Designing a minibinder against a VRR-NUC domain-containing protein

The target is a VRR-NUC domain-containing protein, or possibly one domain of it. Its site combines largely hydrophobic strands, neighboring loops and one face of a helix.

Target sequence: MREAVVENKLRNATKQRGGIALKFTSPGLAGVPDRLIILPGEKYAFVEVKRPGGKTRPIQKIRHQQLRNLGCKVYILDHPDNITDILNEIQAV

The starting binder, 65 residues long: DKYIILLLILTNILAKYFSNKNMTKEEFKKKLKKAYKKYSKEFPEDDKIDELFEFFVELFEEELQ

Predicted starting complex, target first:
């Protein structure tokens, strides 16, 4: 399954919840996740989309940890079966 | 790291706009301008600050289409 298929399923599932999935690539900071998911209620999370079996690069691991240390939710999405759980967690308090 | 902190400040403004129907496009632009003025004054001639703000402007404009 290609990364684009996983991205499209994430985008559609986000829209179904009244949210938006923004392409968050190339903000000038290496390793920042490639998607920003915004859901109703000012809830958001960073999502790194990978093809199944894809690995997190070292700079991504460092950046993800920086974001988590600042209180952000950061997810690795490598299979569409996990989309529902991720979106549920973003919407949870 | 000032760049990650700025990224999160801008992300919060963006999330408020897209998740909250009470914010107008003009209010969003005003908030973005205010943040830019503050960070440009605090960190003058920092190209990375400018690049980050340009990225958020492009995100906003792209989603308006």
């Amino acid at each position: 399954m290609r990364e684009a298929v996983v991205e499209n399923k994430l985008r559609n599932a986000t829209k179904q919840r009244g949210g938006i999935a923004l392409k968050f690539t190339s903000p000038g900071l290496a390793g920042v996740p490639d998607r920003l998911i915004i859901l109703p209620g000012e809830k958001y999370a960073f999502v790194e989309v990978k093809r199944p079996g894809g690995k997190t690069r070292p700079i991504q691991k460092i950046r993800h940890q920086q974001l988590r240390n600042l209180g952000c939710k950061v997810y690795i999405l490598d299979h569409p079966d996990n989309i529902t759980d991720i979106l549920n967690e973003i919407q949870a308090v | 790291d000032k760049y990650i902190i700025l990224l999160l400040i801008l992300t919060n403004i963006l999330a408020k706009y897209f998740s909250n129907k009470n914010m107008t496009k003009e209010e969003f632009k005003k908030k973005l301008k205010k943040a830019y003025k503050k960070y440009s004054k605090e960190f003058p001639e920092d190209d990375k600050i400018d690049e980050l703000f340009e990225f958020f402007v492009e995100l906003f404009e792209e989603e308006l289409q």

Binder helix 1 lies across target strand residues L22, L36, I38, Y44 and F46 and reaches the target helix at R63, L67 and L70. Binder helix 3 follows the target loop from F24 to L29. All structures and binding effects here come from computer modelling, not measurement. Each variant is made from, and compared with, the baseline, meaning the best design so far.

1. Q: What does D1F do at the binder's N-terminal loop? A: The variant is far less likely to bind, by the model, and is dropped. D1 forms a salt bridge with target R63, whereas the variant cannot be placed reliably on the target. An aromatic ring may suit this polar spot poorly, but there are no dependable new contacts to confirm that.

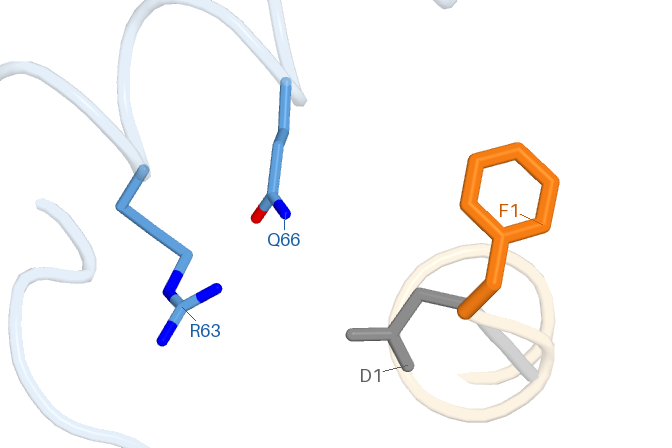
D1F beside target R63 and Q66, with the old side chain gray, the new one orange and target residues blue. Throughout, dashed lines are the polar contacts of just the one model drawn; the text follows the consensus of the predictions, so the two can differ.

2. Q: How does D1L fare together with L14A in helix 1? A: Predicted binding is far weaker, so the baseline stands. L1 has no lasting contact to replace the salt bridge, and A14 gives up target L22 and only grazes I38. Nearby packing also shifts. A greasy terminus, lost hydrophobic bulk or both could be responsible.

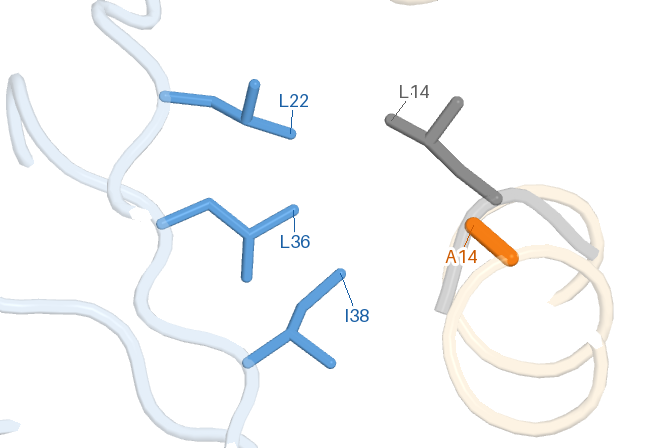
L14A with target L22, L36 and I38.

3. Q: What follows from I4W, early in helix 1? A: The calculation strongly disfavors it, and it is discarded. I4 rests against target R63, while W4 also reaches L29, Q66, L67 and L70. However, binder D1 loses its salt bridge and binder L8 loses target F46 and L67. The bulky indole probably makes its contacts by displacing its neighbors.

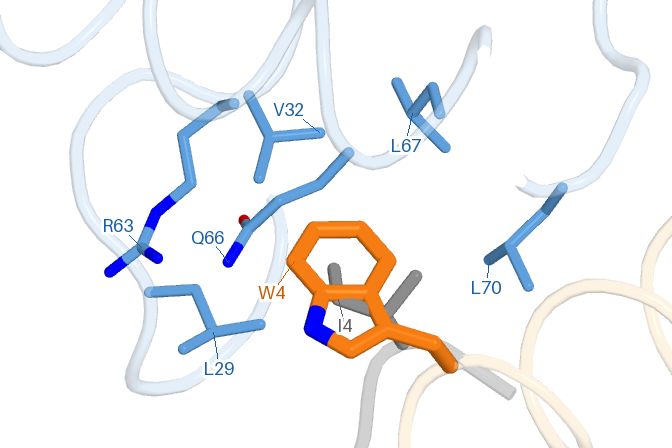
I4W among target L29, V32, R63, Q66, L67 and L70.

4. Q: What happens with T11V and A15V, midway along helix 1? A: Predicted binding is about the same, and neither is kept. V11, with a methyl in place of a hydroxyl, adds target F24 and F46 to L36 and Y44. V15 adds target E42 to I38 and Y44. Binder N12 loses its hydrogen bond and packing with target Y44, and binder K16 leaves E42, so gains and losses may cancel.

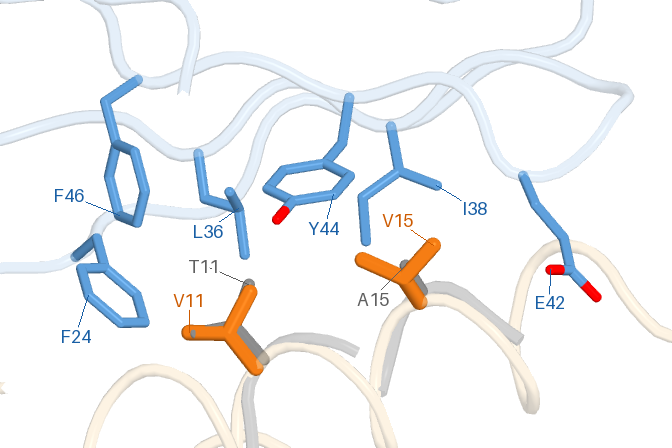
T11V and A15V with target F24, L36, I38, E42, Y44 and F46.

5. Q: How does F18V, late in helix 1, affect the design? A: It is predicted to bind more tightly and becomes the baseline. F18 touches target I20, L22 and I38, but V18 meets only I38. Binder L14 also loses target L22, and binder E63 loses I20. These losses do not explain the gain, though the ring may have been crowded against the strands.

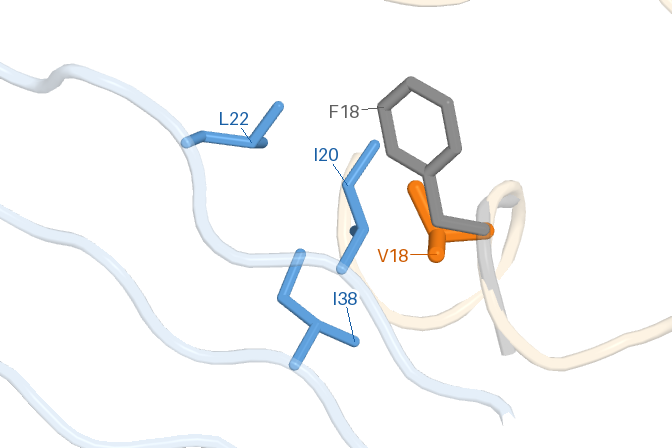
F18V facing target I20, L22 and I38.

6. Q: What comes of combining I4L with E63Q in helix 3? A: The calculation favors the pair, and both carry forward. L4 extends from target R63 to Q66, L67 and L70, without the losses seen with tryptophan. Binder Q63, now uncharged, keeps target L22, packs against K23 and hydrogen-bonds to its backbone. Either a better aliphatic fit or the new amide donor could account for the gain.

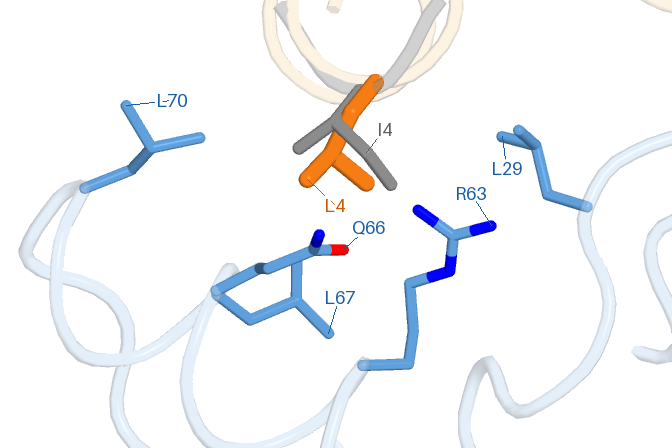
I4L with target L29, R63, Q66, L67 and L70.

7. Q: What is the effect of L14Y in helix 1? A: The model makes binding far less likely, so leucine stays. L14 now rests on target I38, and Y14 adds L22, but binder Q63 loses both its hydrogen bond and its packing with target K23. The larger, rigid ring plausibly disturbs how helix 3 sits on that strand.

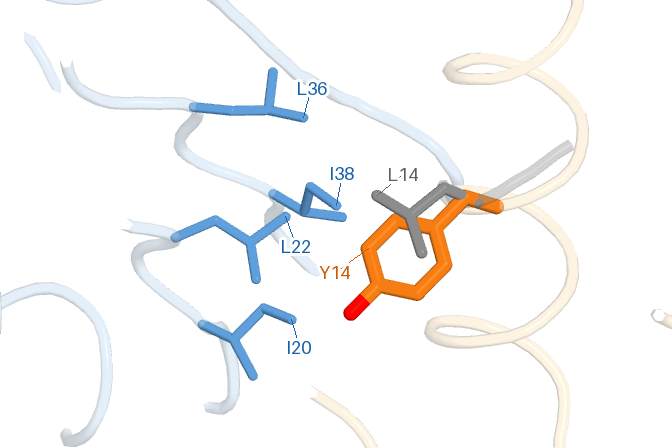
L14Y near target I20, L22, L36 and I38.

8. Q: How do K48L and L59I, both in helix 3, fare? A: The variant is more likely to bind, by the model, and becomes the baseline. L48 still touches target G28 but lacks lysine's hydrogen bond to its backbone. I59 meets target L22 and F24 just as leucine does, and binder E51 gains target P27. Nonpolar packing may be snugger, but the contacts single out neither mutation.

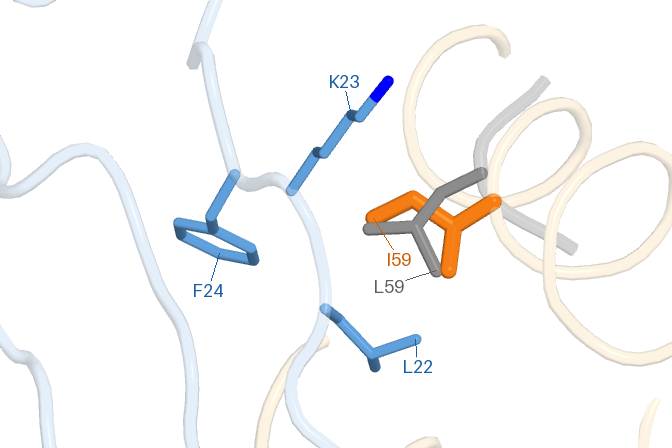
L59I against target L22, K23 and F24.

9. Q: What does pairing D1N with A15V do? A: Predicted binding hardly changes, and the baseline stays. N1 only brushes target L29 and R63, with no salt bridge. V15 adds target E42 while binder N12, K16 and S19 shed contacts. The salt bridge thus looks dispensable, suggesting that polarity matters more than charge at position 1.

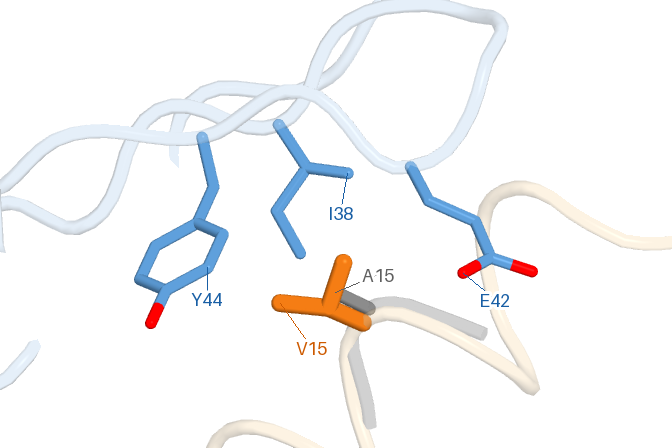
A15V with target I38, E42 and Y44.

10. Q: What about S19N, at the end of helix 1, with L64I in the C-terminal loop? A: This variant is predicted to bind far more weakly and is set aside. S19 hydrogen-bonds to the backbone of target E42, whereas N19 bonds to that of L39 and G41. Binder L7 gains target F46 but loses L29 and V32, and binder L4 loses L70. Position 64 stays marginal to the interface. The longer amide may shift helix 1, although S19N is not tested alone.

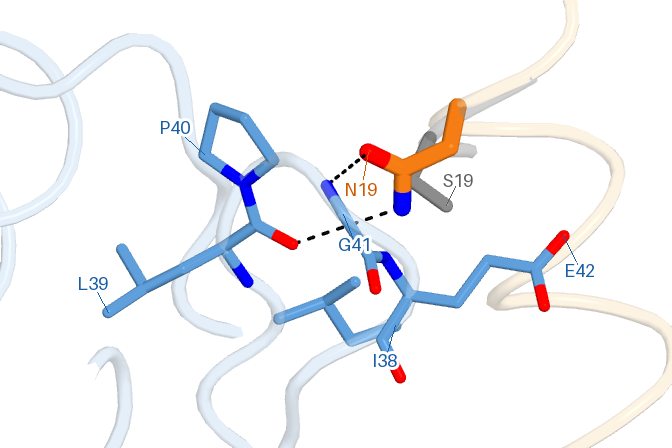
S19N beside target I38, L39, P40, G41 and E42.

11. Q: How does L7M in helix 1 behave alongside A15V? A: The calculation has no clear preference, so neither is adopted. Flexible M7 retains leucine's contacts with target F24, L29 and V32 and adds F46, while V15 again reaches E42. Binder L4, N12 and S19 lose target L67, Y44 and P40 respectively, perhaps offsetting the additions.

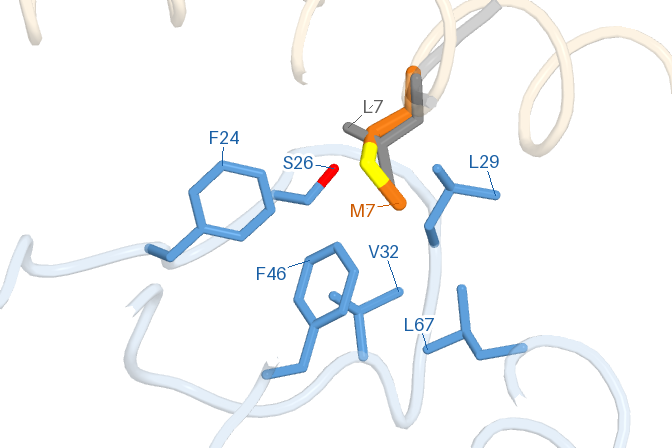
L7M among target F24, S26, L29, V32, F46 and L67.

12. Q: What does A15V do by itself? A: The design is about as likely to bind, by the model, and alanine remains. Valine keeps target I38 and Y44 and adds E42, but binder N12 stops packing against Y44 and binder S19 leaves P40. The extra methyl groups appear merely to redistribute packing.

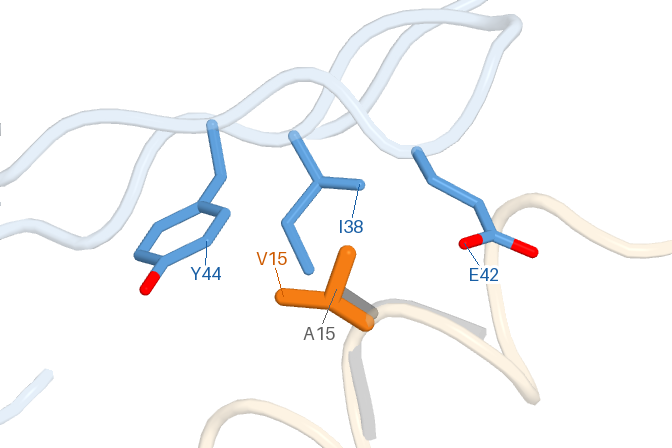
A15V next to target I38, E42 and Y44.

13. Q: What happens when A15V is joined by L52M in helix 3? A: Predicted binding stays level, leaving the baseline in place. V15 makes the same trade as before, and position 52 moves from target P27 to L29. Either nonpolar partner on this loop seems acceptable.

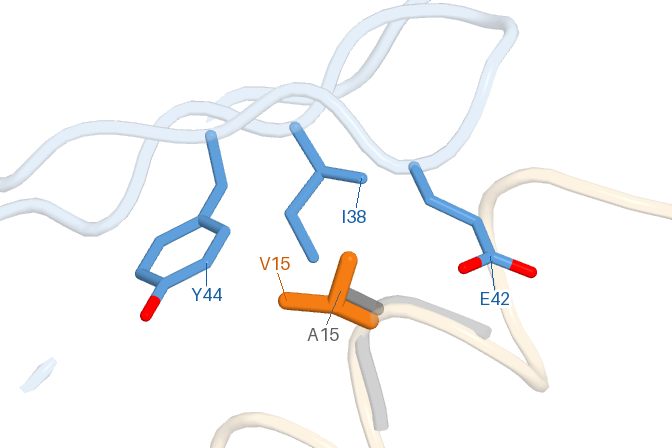
A15V and the surrounding target residues I38, E42 and Y44.

14. Q: How does D1N fare with L52M? A: The calculation rates it about equal to the baseline, which is retained. N1 trades the salt bridge for a glancing contact with target R63, and M52 only skims P27. Binder L4 and L8 lose target L67 and binder E51 loses P27, while binder L14 gains L22. Again, a neutral polar residue appears adequate at position 1.

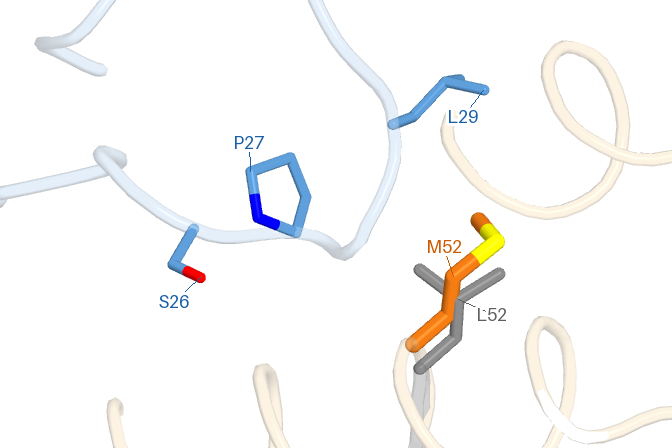
L52M near target S26, P27 and L29.

15. Q: What is the effect of L52M alone? A: Modelled binding is essentially unchanged, and leucine stays. L52 sits against target P27, while M52 lightly touches P27 and L29. Binder E51 loses P27 too, and binder L8 loses target L67. Close packing at position 52 therefore seems to matter little, at least between these similar side chains.

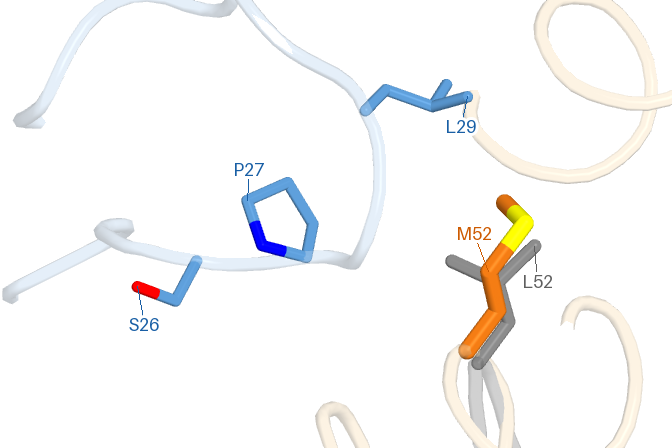
L52M with target S26, P27 and L29.

16. Q: What results from L7M with D47K, a charge reversal in helix 3? A: The variant is predicted to bind about as tightly and is not carried forward. M7 again adds target F46 to F24, L29 and V32, with no evident benefit. Neither D47 nor K47 engages the target consistently, which may be why the reversal is tolerated.

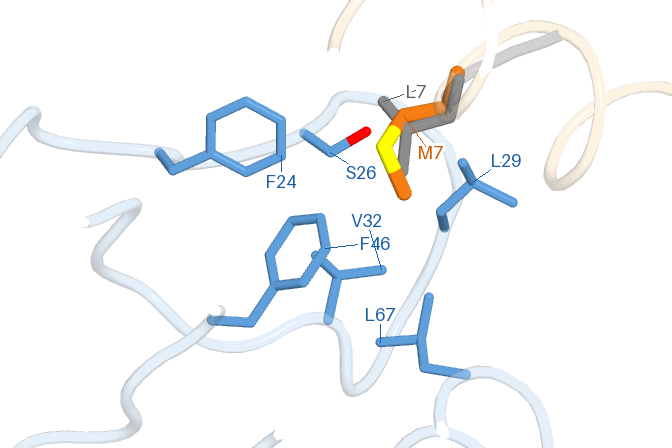
L7M facing target F24, S26, L29, V32, F46 and L67.

17. Q: How does the design respond to L8Y in helix 1 and F55I in helix 3? A: It is strongly disfavored by the calculation, and the baseline holds. L8 nestles among target F46, L67, L70 and C72, and F55 covers target F24 through P27. The variant has no reliable bound arrangement. Tyrosine may be too large and polar for that hydrophobic patch, or isoleucine too small to cover the loop, but the effects cannot be separated.

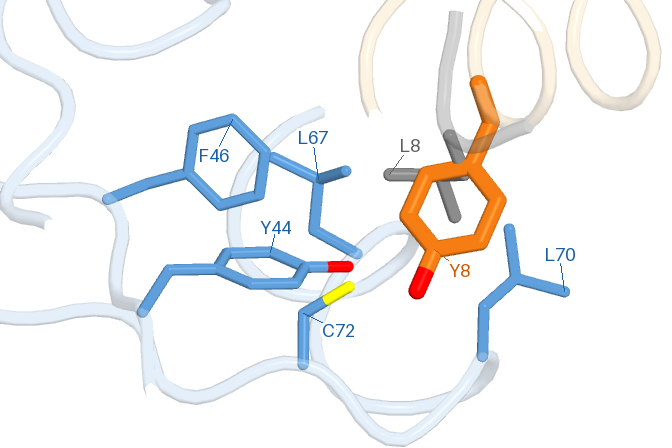
L8Y, with the variant overlaid on the earlier design's pose, near target Y44, F46, L67, L70 and C72.

18. Q: What does N12M do in the middle of helix 1? A: Predicted binding is much the same, so asparagine is retained. N12 both packs against target Y44 and hydrogen-bonds to it, while M12 only packs. Either that bond contributes little or methionine's nonpolar surface compensates.

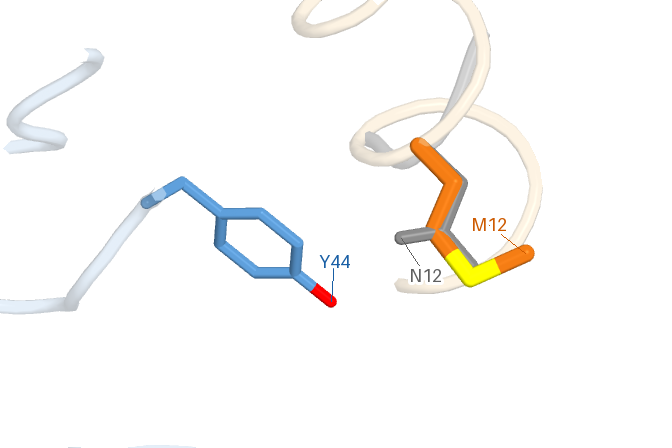
N12M beside target Y44.

The best design overall carries I4L, F18V, K48L, L59I and E63Q. By the model, it is far more likely to bind than the starting design, and its interface is predicted with confidence.

Final sequence: DKYLILLLILTNILAKYVSNKNMTKEEFKKKLKKAYKKYSKEFPEDDLIDELFEFFVEIFEEQLQ

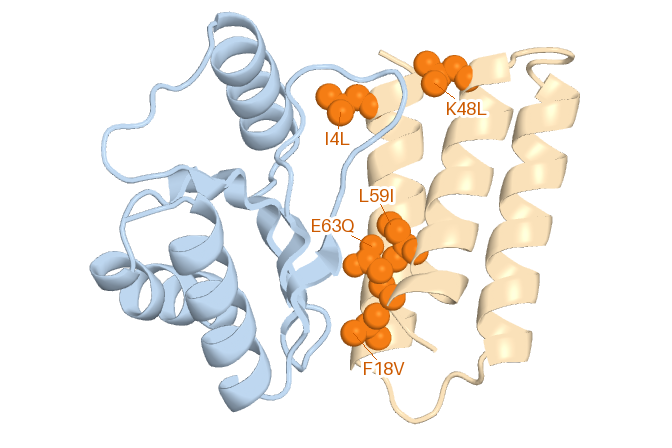
The whole final complex, with the target pale blue, the binder pale orange and side chains that differ from the start as orange spheres.

The predictions favor a helix 1 face built mostly from small and medium aliphatic side chains. Binder L4 and L8 cover target L67 and L70, and binder L7 meets F24, L29 and V32, with methionine also tolerated there. Binder T11, L14, A15 and V18 line the target strands around L36, I38 and Y44. Valine in place of phenylalanine at 18 is the only gain traced to a single mutation. At the end of the helix, the small polar S19 hydrogen-bonds to the backbone of target E42.

On helix 3, the favored design lays aromatic F55 and F56 against the target's F24 loop, flanked by nonpolar L48, L52 and I59, while binder Q63 offers an amide to the backbone of target K23. Elsewhere the binder tolerates aspartate or asparagine at 1, asparagine or methionine at 12, and alanine or valine at 15.

The predictions argue against large aromatics at binder positions 4, 14 and 18 and hydrophobic residues at position 1. They also disfavor L8Y with F55I, S19N with L64I, and L14A with D1L, though only as pairs. Overall, they favor side chains that fit while leaving both helices seated, and added contacts alone are a poor guide to that fit.